# VRR-NUC domain-containing protein: nanobody design notes

The target is the bacterial VRR-NUC domain-containing protein, and the binder is a nanobody (VHH). Each chain is numbered sequentially from its first residue.

Target sequence: MTPEGKVKKQVKKILDDIGAYHFSPMTAGFGRSGVPDIIACVKGKFIGIECKAGKNEPTLLQKHNMKLINQSGGLSIVVNESNIEALLTLVKEI

Starting nanobody, the first parent sequence: QVQLQESGGGLVQAGGSLRLSCAASGRTSIILRMGWYRQAPGKERELVATIGWSGDEKYADSVRGRFTIARDNAKNTVYLQMNSLNPEDTAVYYCNAVTLGDDGFGFVRYWGQGTQVTVSS

Co-folded model of the target and the binder:
Amino acid sequence: MTPEGKVKKQVKKILDDIGAYHFSPMTAGFGRSGVPDIIACVKGKFIGIECKAGKNEPTLLQKHNMKLINQSGGLSIVVNESNIEALLTLVKEI
Amino acid sequence: QVQLQESGGGLVQAGGSLRLSCAASGRTSIILRMGWYRQAPGKERELVATIGWSGDEKYADSVRGRFTIARDNAKNTVYLQMNSLNPEDTAVYYCNAVTLGDDGFGFVRYWGQGTQVTVSS
């Protein structure tokens, strides 16, 4: 399992534990590019979650989608090994 | 970027009341937590009260039962109703807001310019 895949698995466990509906978009060239790794509905809020390993950052296209999600009243968060607790904090505050 | 504008400060006699307001602007996503801190001369800035998006409230022990925090999510505005004021409540009151950062990696805290509250005996 890749380092990024391990982060994604940890995020999915958090979402499962709180009972949030979530899925991983699969766009294979037919849908919108640069979408978040995981889309979740938490307490009625649309949340886009980018999972990254180490020092990796979202691509420009991923950042564009994050901005669009935020502008639409949703939330966008980037999660890596060092900040997974931020997802828990976000869920608590909404 | 978030800009915070406080209002409602002033001079009041002991036992009196004041209501502070703080409006947030410049926002592209929800503001997770809003609140009030205060700083008296020669002292460190201290928490007064905070309120989350969901309405959960937290108060410093020194103001519990006298101050009430409230929030209007549609207006991105937080209020502090201050009752039974005493001279020890004299301070500059600062509005505070917490959001998710634009880069998505963490949380960002914003501060207002402050509003003076003076309680005379």

Every structure and every binding outcome on this page comes from a structure prediction model; nothing here has been tested in the lab.

## CDR2 and CDR3: W53, F107 and T99

The first variant carries two edits, W53F in CDR2 and F107K in CDR3. In the parent sequence, W53 lies against K45 and I94 of the target, while F107 covers A86, T89 and L90. The variant scores far below the parent sequence, which stays as it was. F53 keeps K45 and I94 and adds L75. K107 holds on to T89 alone and forms a salt bridge with the target's E93, and the whole nanobody shifts in its predicted pose. A charged lysine probably suits the nonpolar A86 and L90 poorly, though the two edits can't be separated here.

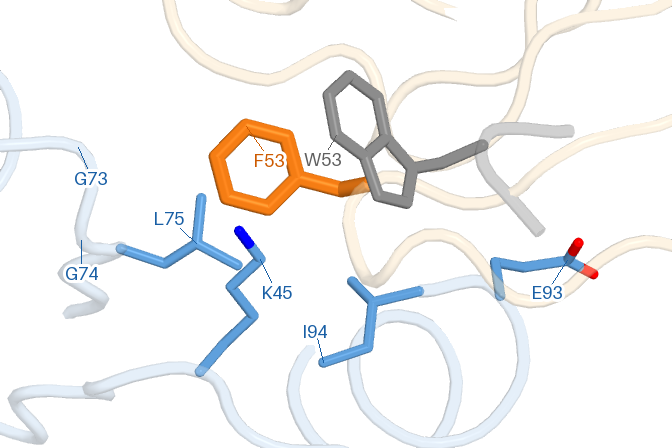
Close-up of W53F, with target residues K45, G73, G74, L75, E93 and I94. Each close-up shows one of several predicted models, with close polar atoms joined by dashes; only those that persist from model to model count as bonds in the text.

T99S is a single edit in CDR3, at a residue with no lasting contact to the target. The variant scores level with the parent sequence, which is kept. S99 doesn't reach the target either, so a change between two small hydroxyl side chains would be expected to matter little here.

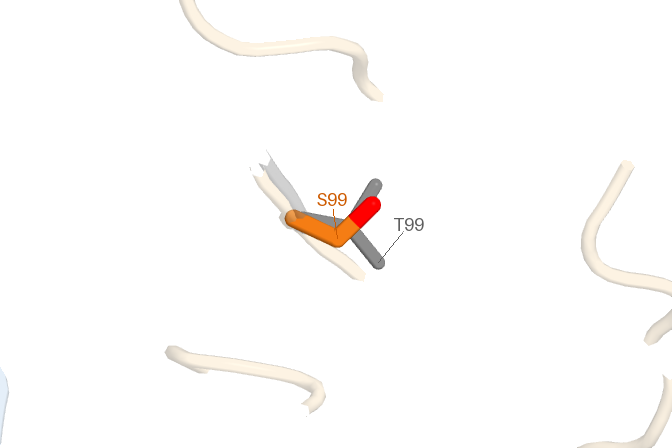
Close-up of T99S, where no target residue is close enough to be drawn.

## CDR1, CDR2 and CDR3 near N70 and E93

This variant combines S29D in CDR1 with G52S in CDR2. S29 sits against the target's N70, and G52 only grazes E93. The variant is predicted to bind better and becomes the new parent sequence. D29 still rests on N70. The side chain of S52 now hydrogen-bonds to the backbone of I94 and also packs against that residue. Elsewhere, R27 gains a hydrogen bond to N70 and L32 reaches I94. Serine offers a hydroxyl that glycine lacks, which may contribute to the gain, but D29 arrived at the same time.

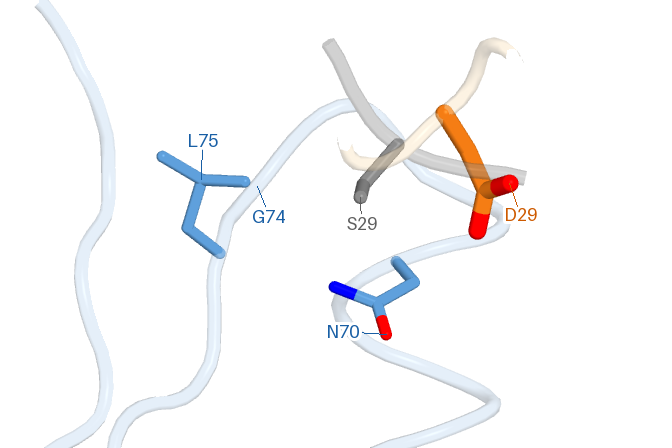
Close-up of S29D, with target residues N70, G74 and L75.

V98L is a lone edit in CDR3, where V98 lies against the target's E93. It is predicted to boost binding, and L98 is carried forward. The new side chain touches the same glutamate, while R27 loses its hydrogen bond to N70. The listed contacts don't account for the gain; leucine's larger side chain may simply cover this spot more fully.

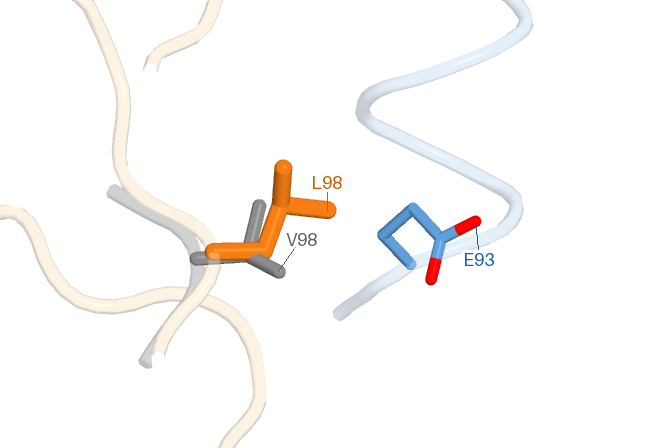
Close-up of V98L, with target residue E93.

## The centre of the interface: E93, V78 and the nonpolar patch

Here R33I in CDR1 is paired with G104Q in CDR3. R33 forms a salt bridge with the target's E93, and its side chain also hydrogen-bonds to that residue's backbone. G104 joins V78 backbone to backbone. The variant is predicted to bind far worse, so neither edit is kept. The model doesn't settle on a placement for this nanobody, which leaves no new contacts to interpret. Isoleucine has no charge to offer E93, a likely part of the problem, but the share due to G104Q is unknown.

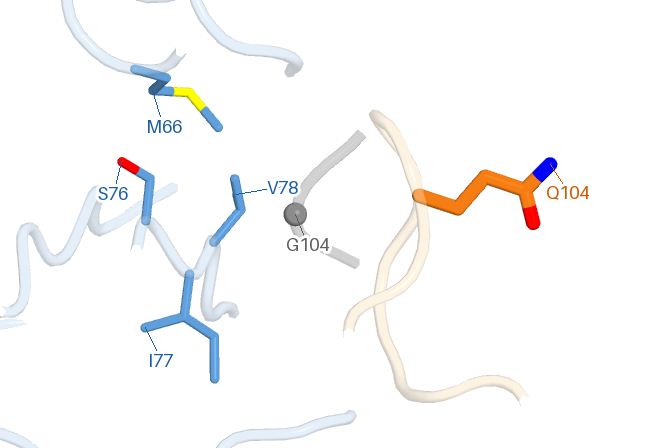
Close-up of G104Q, laid onto the earlier design's pose, with target residues M66, S76, I77 and V78.

Four edits come together in the next variant: L32M in CDR1, and L98T, L100Y and F107I in CDR3. L32 packs against L75, L90, E93 and I94 of the target; L98 against E93; L100 against L75, I77 and L90; and F107 against A86, T89 and L90. The result scores far below the parent sequence, which remains in place. M32 and T98 keep their partners. Y100 touches I77, A86 and L90 but not L75, and I107 is left with T89 only. The backbone of F105 gains a hydrogen bond to N83. The smaller, non-aromatic side chain at 107 may cover too little of the target, although four simultaneous edits leave the cause open.

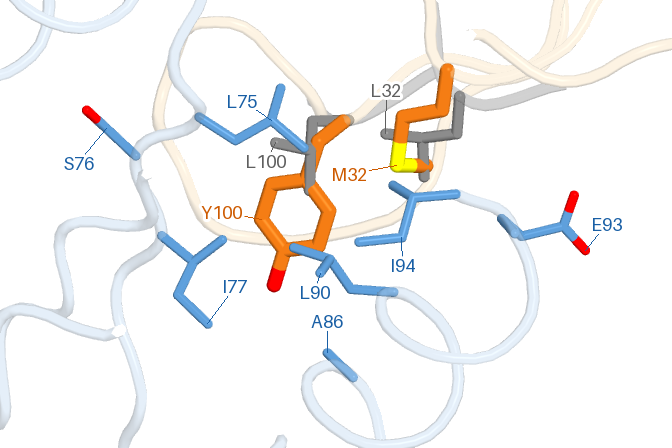
Close-up of L32M and L100Y, with target residues L75, S76, I77, A86, L90, E93 and I94.

The next pair is L32R in CDR1 and D103S in CDR3. L32 has the four partners just described, while D103 has only glancing contact with the target's M66 and V78. This variant is predicted to diminish binding by a large margin, and the parent sequence stands. R32 retains only L75, S103 brushes lightly past several residues around E57 and M66, and the pose shifts. In CDR2, W53 comes away from K45, and S52 and S54 lose their hydrogen bonds to the I94 backbone. R33 now rests on E93, K58 hydrogen-bonds to the K92 backbone, and F105 touches E57. A charged side chain is probably a poor match for the leucines and isoleucine around position 32.

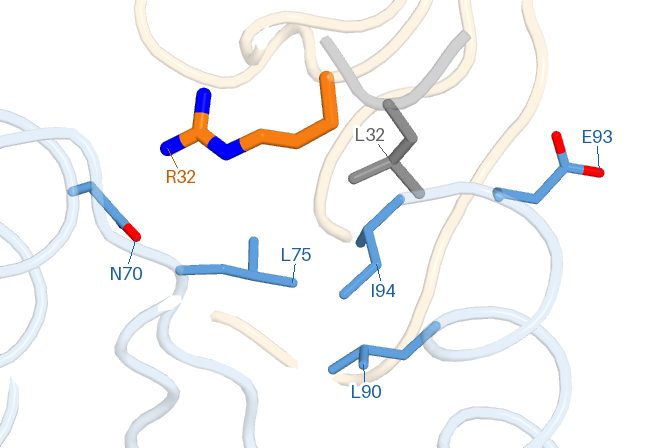
Close-up of L32R, with target residues N70, L75, L90, E93 and I94.

## The CDR3 tip near E57 and V78

This variant brings four edits: D29S in CDR1, and T99S, G101S and F105R in CDR3. D29 packs against the target's N70, T99 and G101 have no lasting target contact, and F105 lies on P58 and V78. The variant scores above the parent sequence and replaces it, with all four edits carried forward. R105 forms a salt bridge with the target's E57, and its side chain hydrogen-bonds to the N56 backbone. It also packs on V78, and its own backbone bonds to N83. S29 now hydrogen-bonds through its side chain to the N70 backbone and touches G73, while S99 and S101 stay clear of the target. R27 regains its bond to N70, but R33 loses its bond to the E93 backbone and L100 loses L75 and L90. The attraction between positive R105 and negative E57 is a plausible source of the gain, though D29S could share in it.

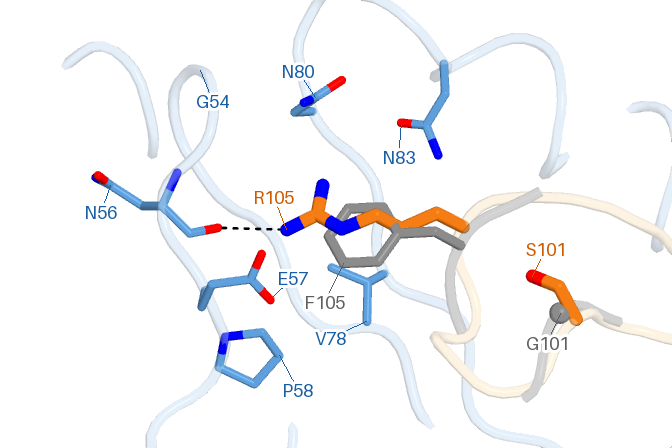
Close-up of F105R and G101S, with target residues G54, N56, E57, P58, V78, N80 and N83.

S54W in CDR2 is tried together with R105Y in CDR3. S54 packs on the target's K43 and hydrogen-bonds through its side chain to the I94 backbone; R105 has the contacts given above. The variant is predicted to bind far worse, and the parent sequence is unchanged. W54 packs on K43 and I94 and bonds to the K43 backbone. Y105 keeps V78 and the backbone bond to N83 but loses both N56 and E57. I30 and L100 gain L75, while R27 loses N70, S29 loses G73 and W53 loses G44. Tyrosine can't replace arginine's charge opposite E57, which may explain part of the drop; the bulky W54 may matter too.

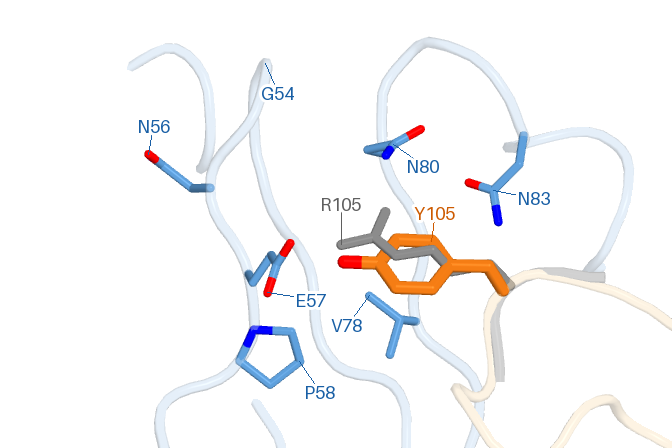
Close-up of R105Y, with target residues G54, N56, E57, P58, V78, N80 and N83.

## The nonpolar patch and E93

L32N in CDR1 and F107V in CDR3 both fall on the nonpolar patch. L32 packs on L75, L90, E93 and I94 of the target, and F107 on A86, T89 and L90. Together the edits score far below the parent sequence, which is retained. N32 hydrogen-bonds to the L90 backbone and packs on L90 and I94, but it no longer touches L75 or E93. V107 loses T89. R33 also loses its salt bridge with E93, R27 its bond to N70, and S52 its packing on I94, while I30 picks up L75. Both edits reduce the nonpolar surface offered to this patch, a likely reason for the fall.

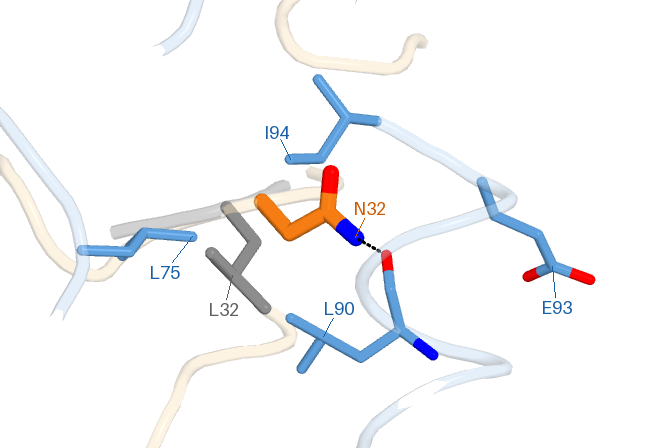
Close-up of L32N, with target residues L75, L90, E93 and I94.

Two CDR3 edits follow, L100V and D103E. L100 packs on the target's I77, and D103 barely meets M66 and V78. The variant scores below the parent sequence, so both edits are dropped. V100 touches L75 as well as I77, and E103 makes the same faint contacts as before. S29 gains a backbone hydrogen bond to K45, and I30 gains L75. However, L32 loses L90 and I94, and R27 loses N70. The edited residues' own contacts don't explain the decline; the weakened packing at L32 may.

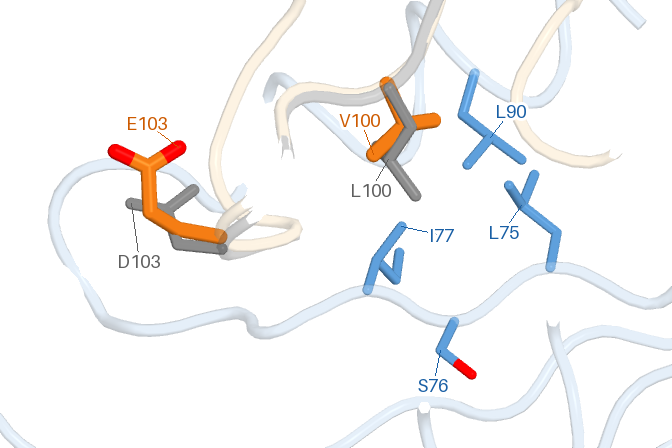
Close-up of L100V and D103E, with target residues L75, S76, I77 and L90.

The next variant joins S29E and R33S in CDR1 with L98R and F107Y in CDR3. In the parent sequence, S29 bonds to the N70 backbone and touches G73, R33 forms a salt bridge with E93, L98 packs on E93, and F107 covers A86, T89 and L90. The combination is predicted to bind worse, and the parent sequence stays. R98 takes over the salt bridge with the target's E93, and S33 hydrogen-bonds to the same residue through both its backbone and its side chain. Y107 keeps all of F107's packing and adds side-chain bonds to the backbones of A86 and L90. E29 rests on N70 without the former hydrogen bond. The binder's D56 pairs with the target's K43, and L100 trades I77 for L75. Many new contacts appear, yet the score falls; the lost salt bridge between R105 and E57 may be part of the reason.

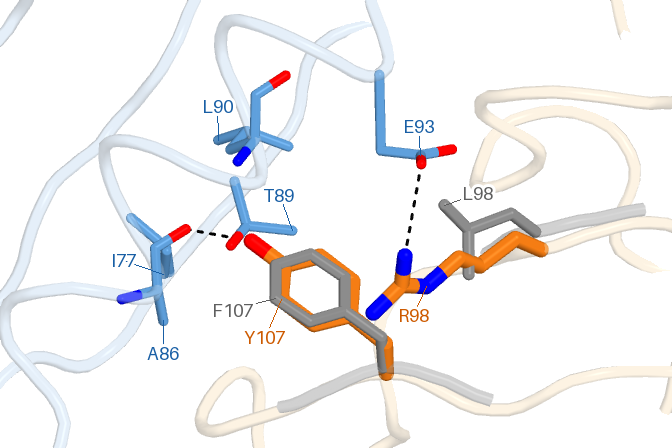
Close-up of F107Y and L98R, with target residues I77, A86, T89, L90 and E93.

## The CDR1 and CDR2 edge: N70, K45 and I94

S29N stands alone in CDR1. S29 hydrogen-bonds through its side chain to the target's N70 backbone and packs on G73. The variant scores about the same as the parent sequence, which is kept. N29 preserves the hydrogen bond and packs on N70 instead of G73. I30 gains L75, while R27 loses its bond to N70 and L100 loses I77. Asparagine is also polar and uncharged, which probably lets it stand in for serine.

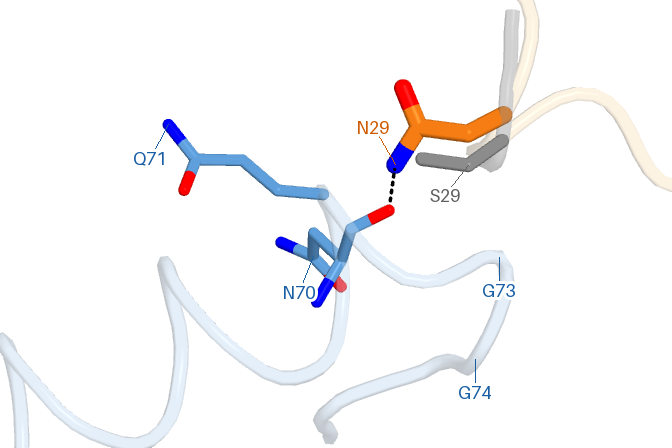
Close-up of S29N, with target residues N70, Q71, G73 and G74.

In CDR2, S52G is combined with W53R. S52 bonds to the I94 backbone and packs on I94, while W53 lies on the target's G44 and K45. The variant is predicted to bind about equally well, and the parent sequence doesn't change. G52 merely skims E93 and I94. R53 packs on L75 and I94 and joins I94 backbone to backbone. I30 reaches N70 and L75, and R33 bonds to the E93 backbone, but R27 and S29 lose their hydrogen bonds at N70 and S29 also leaves G73. The new bond from R53 to I94 may offset the one lost with S52.

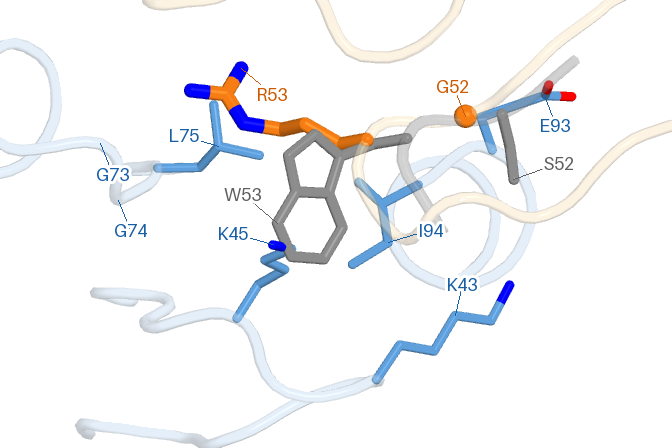
Close-up of W53R and S52G, with target residues K43, K45, G73, G74, L75, E93 and I94.

Another variant makes S29T in CDR1, S52T and S54F in CDR2, and L98V in CDR3. S29 holds the N70 backbone and G73, S52 and S54 both bond to the I94 backbone, S54 also packs on K43, and L98 packs on E93. The variant scores far below the parent sequence, and none of its edits is adopted. T29 packs on N70 without the hydrogen bond. T52 keeps its bond to I94 and packs on E93. F54 spreads over K43, K45 and I94 and joins I94 backbone to backbone. V98 has no lasting target contact. I30 gains G73 and L75, and R33 packs on E93; R27 loses N70, L32 loses I94 and W53 loses G44. Valine may be too small to fill position 98, but the other edits could also contribute.

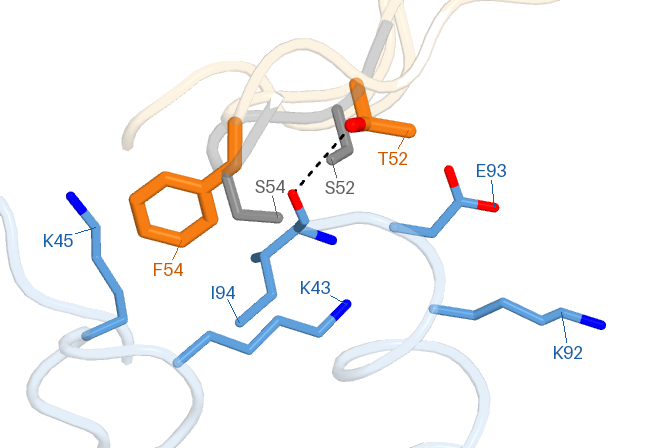
Close-up of S54F and S52T, with target residues K43, K45, K92, E93 and I94.

## L32, the CDR2 loop and L98

L32Q changes one CDR1 residue, the leucine packed on L75, L90, E93 and I94 of the target. It is predicted to bind far worse, and L32 is retained. Q32 keeps L90, E93 and I94 but loses L75. I30 moves onto L75, and R27 loses its bond to N70. Since this is the only edit, the predicted drop belongs to it; a polar amide is probably a poor substitute for leucine on this mostly nonpolar surface.

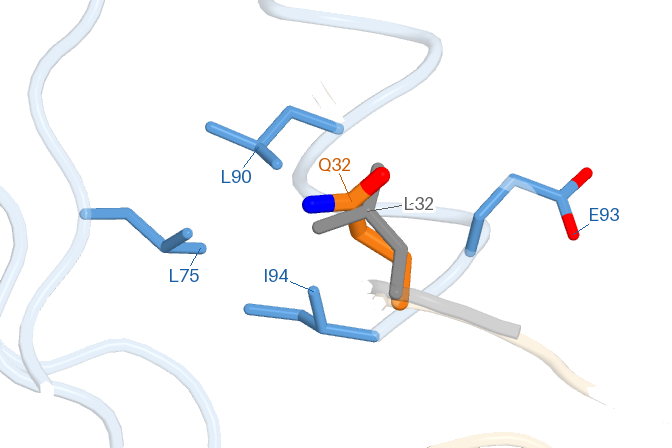
Close-up of L32Q, with target residues L75, L90, E93 and I94.

W53E and S54Y in CDR2 are tested with G104L and R105T in CDR3. W53 packs on G44 and K45, S54 on K43 with a bond to the I94 backbone, G104 pairs with V78 through the backbone, and R105 holds N56, E57, V78 and N83. The variant scores below the parent sequence, which is left as it is. E53 forms a salt bridge with the target's K45, and Y54 keeps K43 but not the bond to I94. L104 packs on M66 and S76 and preserves the backbone pairing. T105 keeps V78 and the backbone bond to N83 but loses N56 and E57. R33 bonds to the E93 backbone, while R27 and S29 lose their contacts at N70 and G73. Threonine's lack of charge opposite E57 is one likely cost among several possible ones.

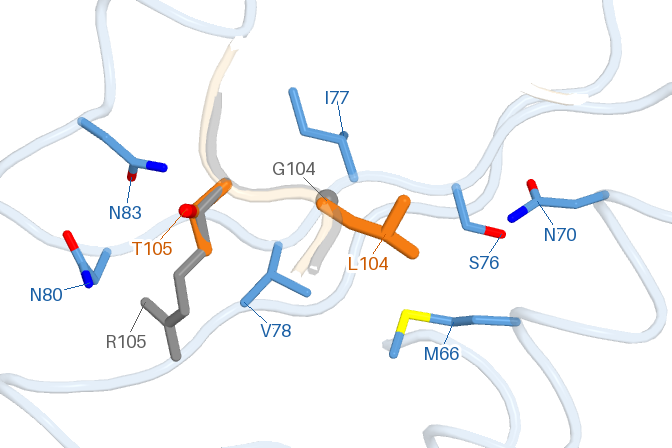
Close-up of R105T and G104L, with target residues M66, N70, S76, I77, V78, N80 and N83.

L98Y alters the CDR3 residue that packs on the target's E93. The variant scores level with the parent sequence, which is kept. Y98 packs on the same glutamate, so another large side chain seems able to do leucine's work here.

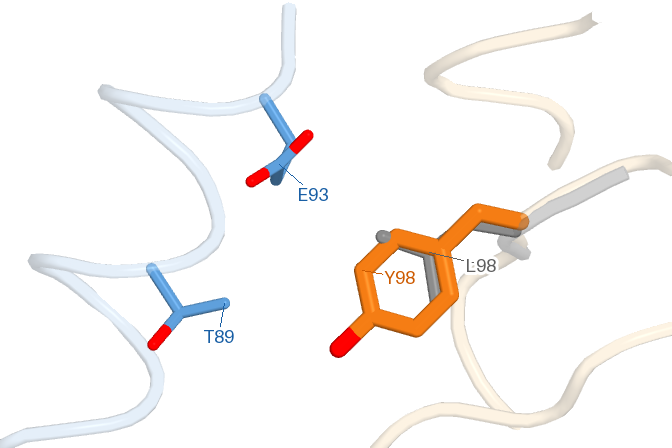
Close-up of L98Y, with target residues T89 and E93.

## The complete interface

The best design overall is the parent sequence that gained R105. It differs from the starting nanobody by G52S, V98L, T99S, G101S and F105R, with serine restored at position 29. It is predicted to bind far better than the start, and the model is confident in its interface.

Final nanobody: QVQLQESGGGLVQAGGSLRLSCAASGRTSIILRMGWYRQAPGKERELVATISWSGDEKYADSVRGRFTIARDNAKNTVYLQMNSLNPEDTAVYYCNALSLSDDGRGFVRYWGQGTQVTVSS

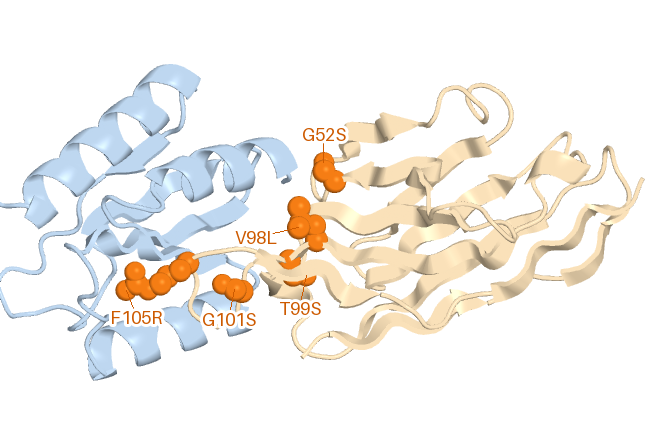
The whole final complex, with the target pale blue, the binder pale orange, and side chains that differ from the start shown as orange spheres.

## What this target wants from a binder

The predictions favor a nonpolar centre with charged and polar contacts around it. The clearest position is 32, which wants leucine for L75, L90 and I94: glutamine alone costs a great deal, and the variants with arginine or asparagine also fall far. Position 107 favors a large aromatic side chain over A86, T89 and L90. Every variant that changes F107 scores lower, though always alongside other edits, and tyrosine at least keeps the packing.

Opposite the target's acidic residues, the predictions favor arginine: R33 for E93 and R105 for E57. Variants that lose either one score lower, but none tests the loss alone. Position 98 favors a large side chain against E93, with leucine better than valine and tyrosine as good as leucine.

Around the edge, small polar residues do well. Serine or asparagine at 29 can hold the N70 backbone, and serines at 52 and 54 can hold that of I94. Position 52 isn't strict, since glycine there is tolerated alongside W53R. Position 99 accepts threonine or serine and appears to carry little of the interface.

The main things to avoid are polar or charged side chains at 32, small or charged ones at 107, and uncharged ones at 105. Bulky aromatics at 54 appear only in variants that score lower, always with other edits, so they call for caution. New contacts alone are a weak guide: several variants gain them and still score lower.